Nanobody variants against a Cro/C1-type helix-turn-helix domain

A phenylalanine stands out in this binding site, a large aromatic residue carried on a loop near the end of the chain. It belongs to the target, a Cro/C1-type helix-turn-helix domain from Peptostreptococcaceae. All structures and binding effects described here came from calculation, not experiment.

Target sequence: MNLNLLKRTRMYKGYQQYEVADGIGLTRQTYNYKENGKSSFNIDELTRIVLFLNLTFNEVNEIFFDNVISK

Starting nanobody: DVQLVESGGGLVQPGGSLRLSCAASGFTSNSFLMGWFRQAPGKEREFIGAIWVLLDIPFYAVSEKGRFTISRDNSKNTLYLQMNSLRPEDTAVYYCAAAERASLRAPDFDYWGQGTLVTVSS

Predicted complex (target, then binder):
Amino acid sequence: MNLNLLKRTRMYKGYQQYEVADGIGLTRQTYNYKENGKSSFNIDELTRIVLFLNLTFNEVNEIFFDNVISK
Amino acid sequence: DVQLVESGGGLVQPGGSLRLSCAASGFTSNSFLMGWFRQAPGKEREFIGAIWVLLDIPFYAVSEKGRFTISRDNSKNTLYLQMNSLRPEDTAVYYCAAAERASLRAPDFDYWGQGTLVTVSS
């Protein structure tokens, strides 16, 4: 999982960490820890991130799967 | 307890098609990946593709050239692998697998079927 790309993508879409945290049901501190690699996102949290940020298929592939996946 | 059972393997001629099925049971939510791996004799398991079950988004290995299609029947909790234009090098044991983590690496998949053999030979 490419956490730096997740961070840049969140910022590009115009969201602060607390906005994403609120949108997916995490505290600001918990989201910050996970985005900075201090703890791991689970699949439910990642699913909510995809939906909240309205990630495209290409963005999901780049952030979560290291470009291993094609359409 | 989670169980995955593959079926549909067999002998097929080059250029033929085959559809594999994976029946899944025992999951308590839809928060998982389901996917297909294969292992040819003397080789390591190779990722083919997966589906993010909750989002219904299929993902394929970069090396996949569009001959294989993954789909899922939500009502029966069954994953499919449609294989077209089969070649002798597609001969392998095909495994259904599931992961509760967002990873496509074989060691990160938590549940595995027993595998179904596909032999492509004239």

That residue, Phe65, shared the target site with helical residues including Ile43, Asp44, Thr47, Val50 and Phe57. Each round altered the binder's antigen-binding loops (CDR1, CDR2 or CDR3) and was compared with the template, the best design up to that point. Numbering is sequential along each chain and follows no antibody scheme.

Round 1. Asn30Ser in CDR1 was combined with Leu104Thr and Pro107Gly in CDR3. The old residues had no assignable contacts, since the starting nanobody could not be placed reliably on the target. Predicted affinity was much higher, and the variant became the template. Ser30 hydrogen-bonded to target Asp44 and Thr104 rested against target Phe65, while Gly107 made no lasting contact. Removing the proline may have let CDR3 settle, but the separate contributions were unknown.

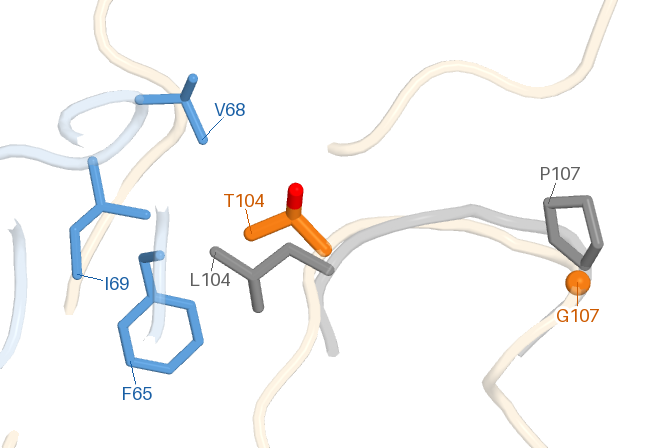
Leu104Thr and Pro107Gly, with old side chains in gray, new ones in orange, and target Phe65, Val68 and Ile69 in blue. Only one of the repeated predictions is pictured each time, with dashes for its possible hydrogen bonds; the text follows the consensus of the predictions, so the two can differ.

Round 2. Leu54Ala shortened a CDR2 side chain that lay against target Thr47. The change was predicted to be beneficial and was carried forward. Ala54 only grazed Thr47, and binder Ile57 drew back from target Phe57. Reduced contact did not explain the gain, though leucine may have crowded the helix.

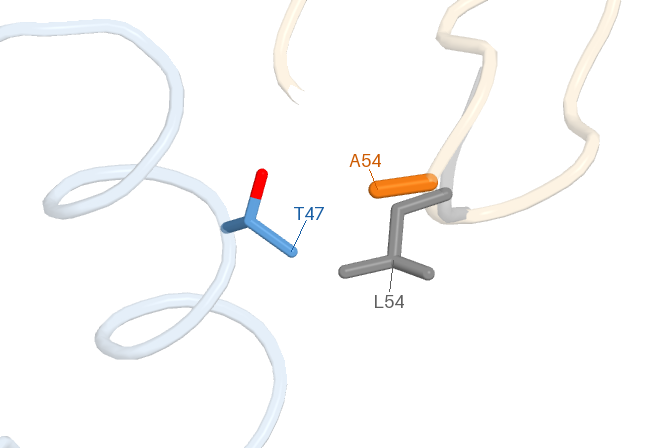
Leu54Ala beside target Thr47.

Round 3. Leu55His, Ile57Leu and Phe59Leu all fell in CDR2. Leu55 had covered target Thr47, Val50 and Leu51, Ile57 had brushed target Phe57, and Phe59 had met target Phe57, Phe65 and Ile69. The calculation strongly disfavored the set. The new residues kept those partners, Leu57 more closely, and binder Ala54 gained contact with target Thr47, but binder Thr104 left target Phe65. A polar ring at 55 or a smaller side chain at 59 may have suited this nonpolar surface poorly.

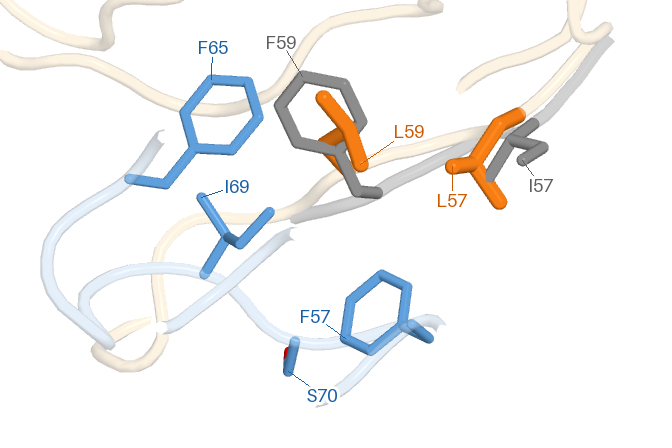
Phe59Leu and Ile57Leu with target Phe57, Phe65, Ile69 and Ser70.

Round 4. Ser103Arg replaced a CDR3 residue in glancing contact with target Phe65. Predicted affinity was much lower. Arginine touched Phe65 just as lightly, so the contacts offered no explanation. A charged group may have been costly beside the aromatic ring.

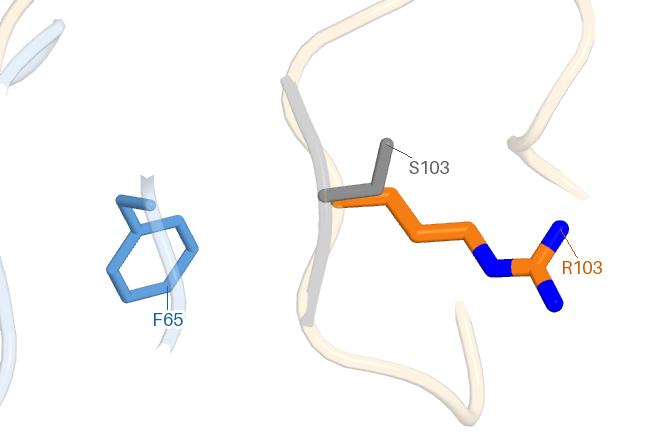
Ser103Arg near target Phe65.

Round 5. Leu55Tyr exchanged the CDR2 leucine lying over target Thr47, Val50 and Leu51. It was predicted to destabilize the complex greatly. Tyrosine retained those contacts and added a hydrogen bond to the Thr47 backbone, but binder Trp52 lost target Val50 and Phe64. The larger ring probably disturbed its neighbor, at a cost the new bond could not repay.

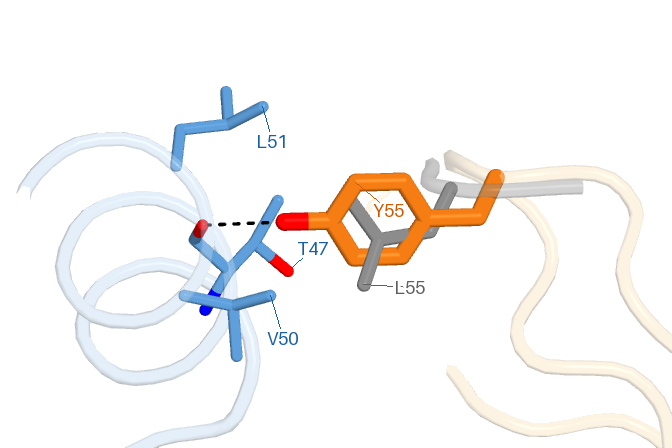
Leu55Tyr with target Thr47, Val50 and Leu51.

Round 6. Leu55His and Phe59Tyr in CDR2 accompanied Glu100Trp in CDR3. Leu55 had lain on the target helix around Val50, Phe59 had met target Phe57, Phe65 and Ile69, and Glu100 had shared a backbone hydrogen bond with target Ile43. The combination was predicted to be severely damaging, and no dependable binding geometry emerged. Added polarity on nonpolar surfaces was one possible cause.

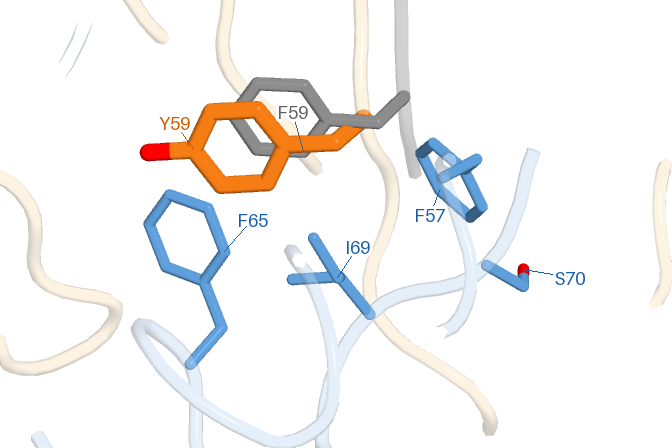
Phe59Tyr with target Phe57, Phe65, Ile69 and Ser70.

Round 7. Ser31His in CDR1 joined Trp52Met and Phe59Tyr in CDR2. Ser31 had hydrogen-bonded to target Asp44. Trp52 had nestled among target Ile43, Leu46, Val50, Phe64 and Phe65 while hydrogen-bonding to Thr47, and binder Phe59 had also touched Phe65. Predicted affinity was far lower, and the binder could not be placed with confidence. Losing the broad indole ring was a plausible reason, although this change was not isolated.

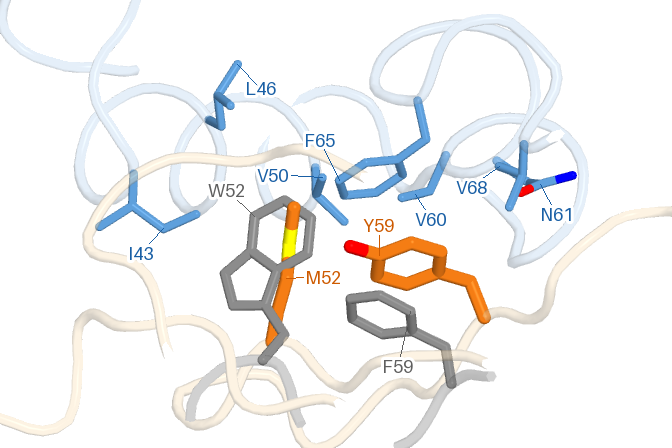
Trp52Met and Phe59Tyr with target Ile43, Leu46, Val50, Val60 and Phe65.

Round 8. Glu100Ile altered the CDR3 residue whose backbone bonded to that of target Ile43. The change was predicted to be neutral, and the template stayed as it was. Isoleucine made the same bond, which suggested that the main chain mattered more here than the side chain.

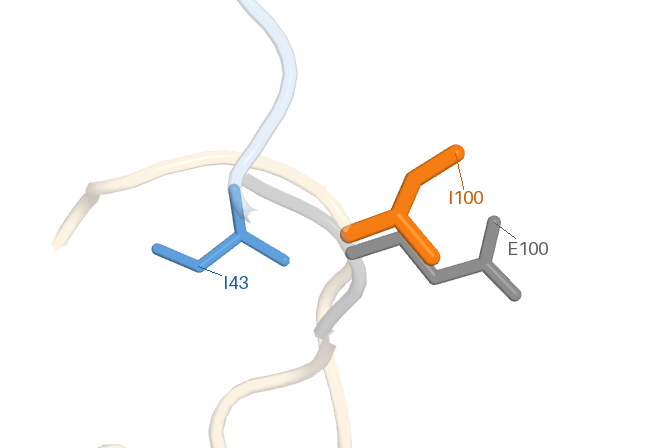
Glu100Ile beside target Ile43.

Round 9. Ser31Tyr, Leu55Glu and Phe59Ser replaced binder residues that had touched, respectively, target Asp44, the helix around Val50, and the patch of Phe57, Phe65 and Ile69. This variant was heavily disfavored by the calculation and had no reliable placement. A carboxylate against nonpolar residues and the removal of an aromatic ring could each have undermined hydrophobic packing.

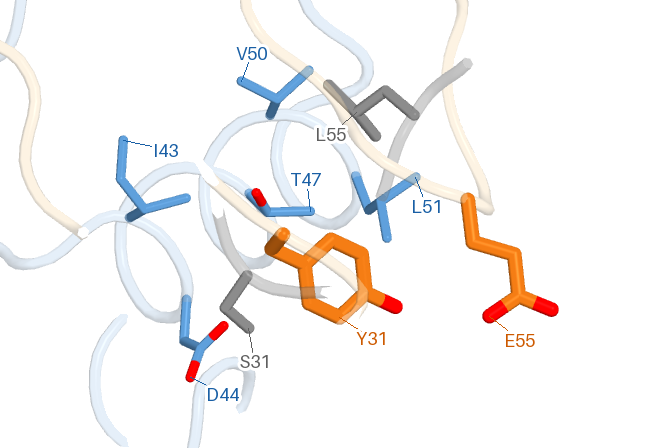
Ser31Tyr and Leu55Glu with target Ile43, Asp44, Thr47, Val50 and Leu51.

Round 10. Leu33Phe in CDR1 came with Trp52Leu and Leu55Ser in CDR2. Leu33 had bridged target Ile43 and Phe65, while Trp52 and Leu55 had both covered target Thr47 and Val50. The changes were predicted to be highly deleterious, leaving the binding geometry uncertain. The smaller CDR2 residues probably left nonpolar surface uncovered, and Phe33 may have added crowding.

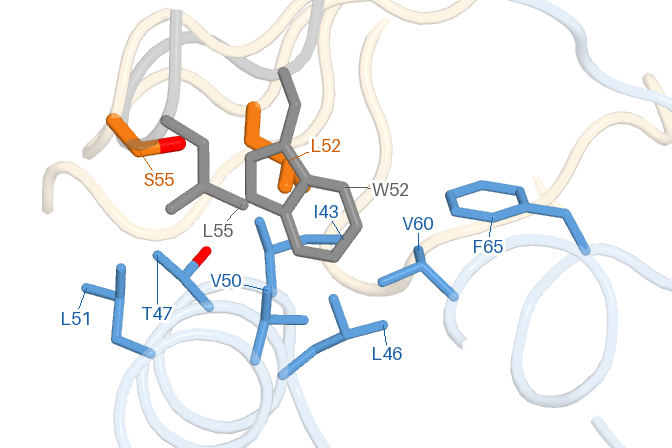
Trp52Leu and Leu55Ser with target Ile43, Leu46, Thr47, Val50, Leu51 and Phe65.

Round 11. Phe32Leu in CDR1 was made with Ser103Asp and Thr104Gly in CDR3. Phe32 had skimmed target Ile43, and target Phe65 had been touched lightly by Ser103 and more fully by Thr104. A large destabilization of the complex was predicted, with no trustworthy contacts to inspect. Charge at 103 may again have been unwelcome, and glycine had no side chain to offer Phe65.

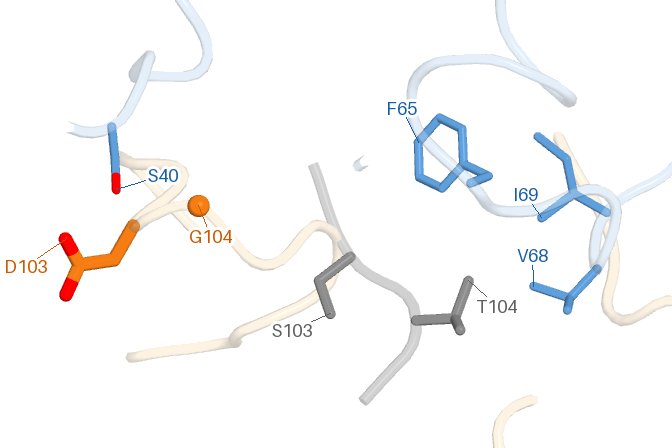
Thr104Gly and Ser103Asp, laid onto the template's pose, with target Ser40, Phe65, Val68 and Ile69.

Round 12. Ser31Asp, Ile57Met and Glu100Arg changed one residue in each CDR. Ser31 had hydrogen-bonded to target Asp44, Ile57 had brushed target Phe57, and Glu100 had bonded to the backbone of target Ile43. The set was predicted to be advantageous and became the template. Met57 lay against target Phe57 and Arg100 kept the backbone bond, while Asp31 only grazed target Ile43 and Asp44. Binder Trp52 also reached target Val60, and binder Ala54 settled on target Thr47. Closer CDR2 packing may have outweighed the lost hydrogen bond, but no single change could be credited.

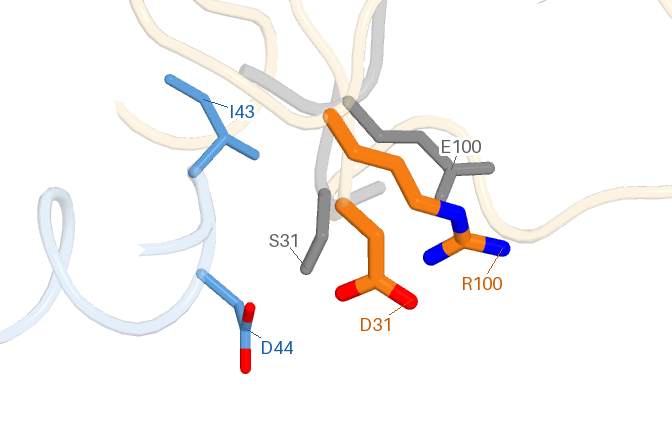
Ser31Asp and Glu100Arg with target Ile43 and Asp44.

Round 13. Leu33Gly, Leu55Phe and Arg100Gly again spanned the three CDRs. Leu33 had contacted target Ile43 and Phe65, Leu55 the target helix around Val50, and Arg100 the backbone of target Ile43. Predicted affinity was much lower, and no convincing arrangement was found. A cavity at 33 or a bulky ring at 55, echoing the earlier tyrosine, could have been responsible.

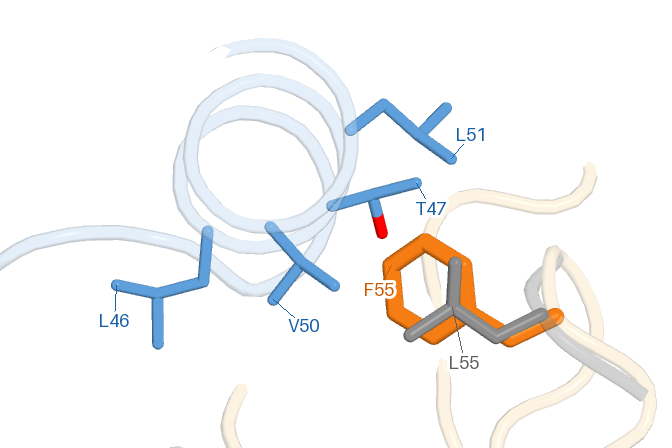
Leu55Phe, laid onto the template's pose, with target Leu46, Thr47, Val50 and Leu51.

Round 14. Arg101Trp replaced a CDR3 residue that hydrogen-bonded to target Ser40. It was predicted to be tolerated, without clear gain, and was not retained. Tryptophan lay along the target loop of Ser40, Phe41 and Asn42, apparently trading a polar bond for packing of similar worth.

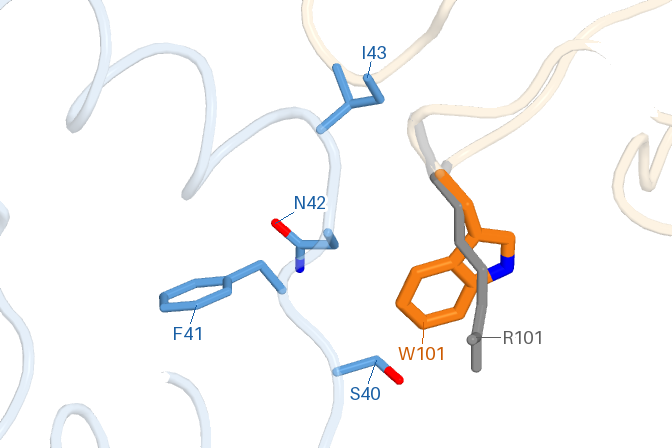
Arg101Trp with target Ser40, Phe41, Asn42 and Ile43.

Round 15. Asp31Lys, Met57Tyr and Arg101Thr were made together. Asp31 had skimmed target Ile43 and Asp44, Met57 had rested on target Phe57, and Arg101 had bonded to target Ser40. The calculation disfavored the variant. Lys31 grazed target Ile43, Tyr57 kept target Phe57, and Thr101 hydrogen-bonded to the backbone of target Phe41. The cost may have arisen elsewhere, since binder Leu33 lost target Ile43 and Phe65, and binder Trp52 lost target Val60.

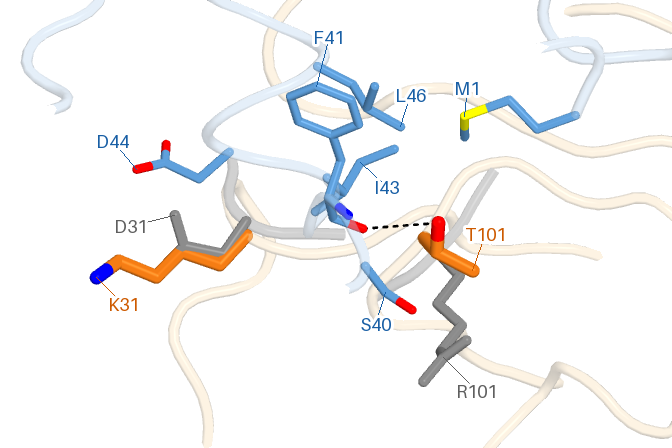
Arg101Thr and Asp31Lys with target Ser40, Phe41, Ile43 and Asp44.

Round 16. Arg100Gly, Ala102Ile and Gly107Ser all lay in CDR3. Arg100 had bonded to the backbone of target Ile43, Ala102 had touched target Phe65, and Gly107 had lacked a consistent partner. Predicted affinity was about the same, so the template was kept. Ile102 reached target Ile43, Leu46 and Phe65, Gly100 lost the backbone bond, and Ser107 remained unengaged. Binder Asp31 gained contact with target Asp44, while binder Leu33 and Trp52 lost target Phe65 and Val60, respectively. Gains and losses seemingly cancelled.

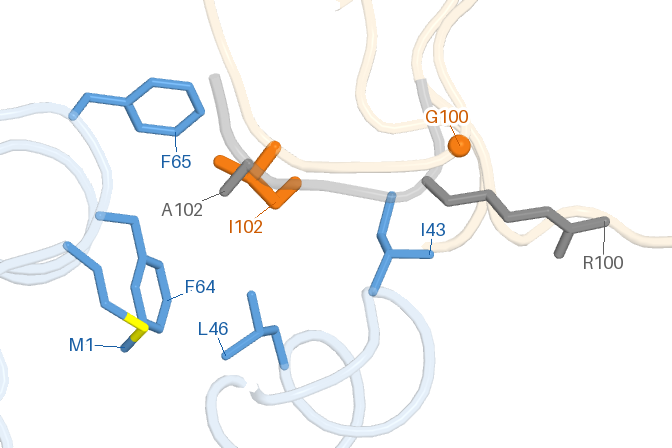
Ala102Ile and Arg100Gly with target Ile43, Leu46, Phe64 and Phe65.

Round 17. Trp52Phe and Ala54Leu in CDR2 were combined with Arg100Asn in CDR3. Trp52 had spanned the target's nonpolar cluster from Ile43 to Phe65 and hydrogen-bonded to Thr47. Binder Ala54 had also touched Thr47, and Arg100 had bonded to target Ile43. The set was predicted to be strongly deleterious, and the binder's position became uncertain. Phenylalanine lacks the indole's reach and hydrogen-bond donor, and leucine at 54 had already compared poorly with alanine, so both may have contributed.

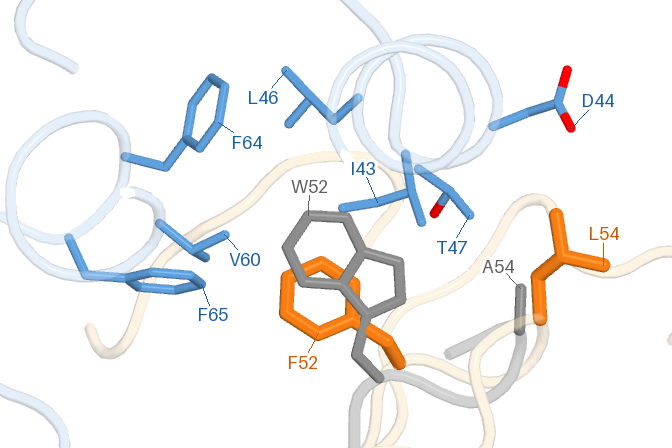
Trp52Phe and Ala54Leu with target Ile43, Leu46, Thr47, Val60, Phe64 and Phe65.

The best design overall was the template from round 12, carrying Asn30Ser, Ser31Asp, Leu54Ala, Ile57Met, Glu100Arg, Leu104Thr and Pro107Gly. Its predicted affinity was much higher than that of the starting nanobody, and its interface was modelled with confidence.

Final nanobody: DVQLVESGGGLVQPGGSLRLSCAASGFTSSDFLMGWFRQAPGKEREFIGAIWVALDMPFYAVSEKGRFTISRDNSKNTLYLQMNSLRPEDTAVYYCAAARRASTRAGDFDYWGQGTLVTVSS

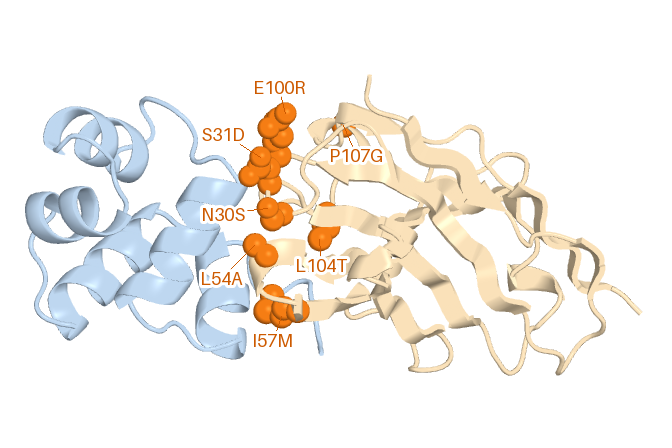
The whole final complex, with the target in pale blue, the binder in pale orange, and side chains that differ from the start as orange spheres.

The predictions favored a binder that covered the target's nonpolar surface with CDR2. Tryptophan at 52 made the broadest contact and hydrogen-bonded to target Thr47. It was supported by a small residue at 54, leucine at 55, a flexible nonpolar residue such as methionine at 57, and phenylalanine at 59. Binder Leu33 and Ala102 helped surround target Phe65. Backbone hydrogen bonds joined binder Arg100 to target Ile43, and the unvaried framework residues Tyr60 and Val62 to target Ser70 and Val68. Binder positions 100 and 101 accepted quite different side chains.

The clearest things to avoid, each disfavored in a single-change comparison, were leucine at binder position 54, tyrosine at 55 and arginine at 103. Every variant replacing Leu33, Trp52 or Phe59 was also strongly disfavored, though always alongside other changes, and no substitute for Leu55 fared well. Above all, the predictions favored keeping these hydrophobic side chains closely fitted to the target, without added polarity or excess bulk.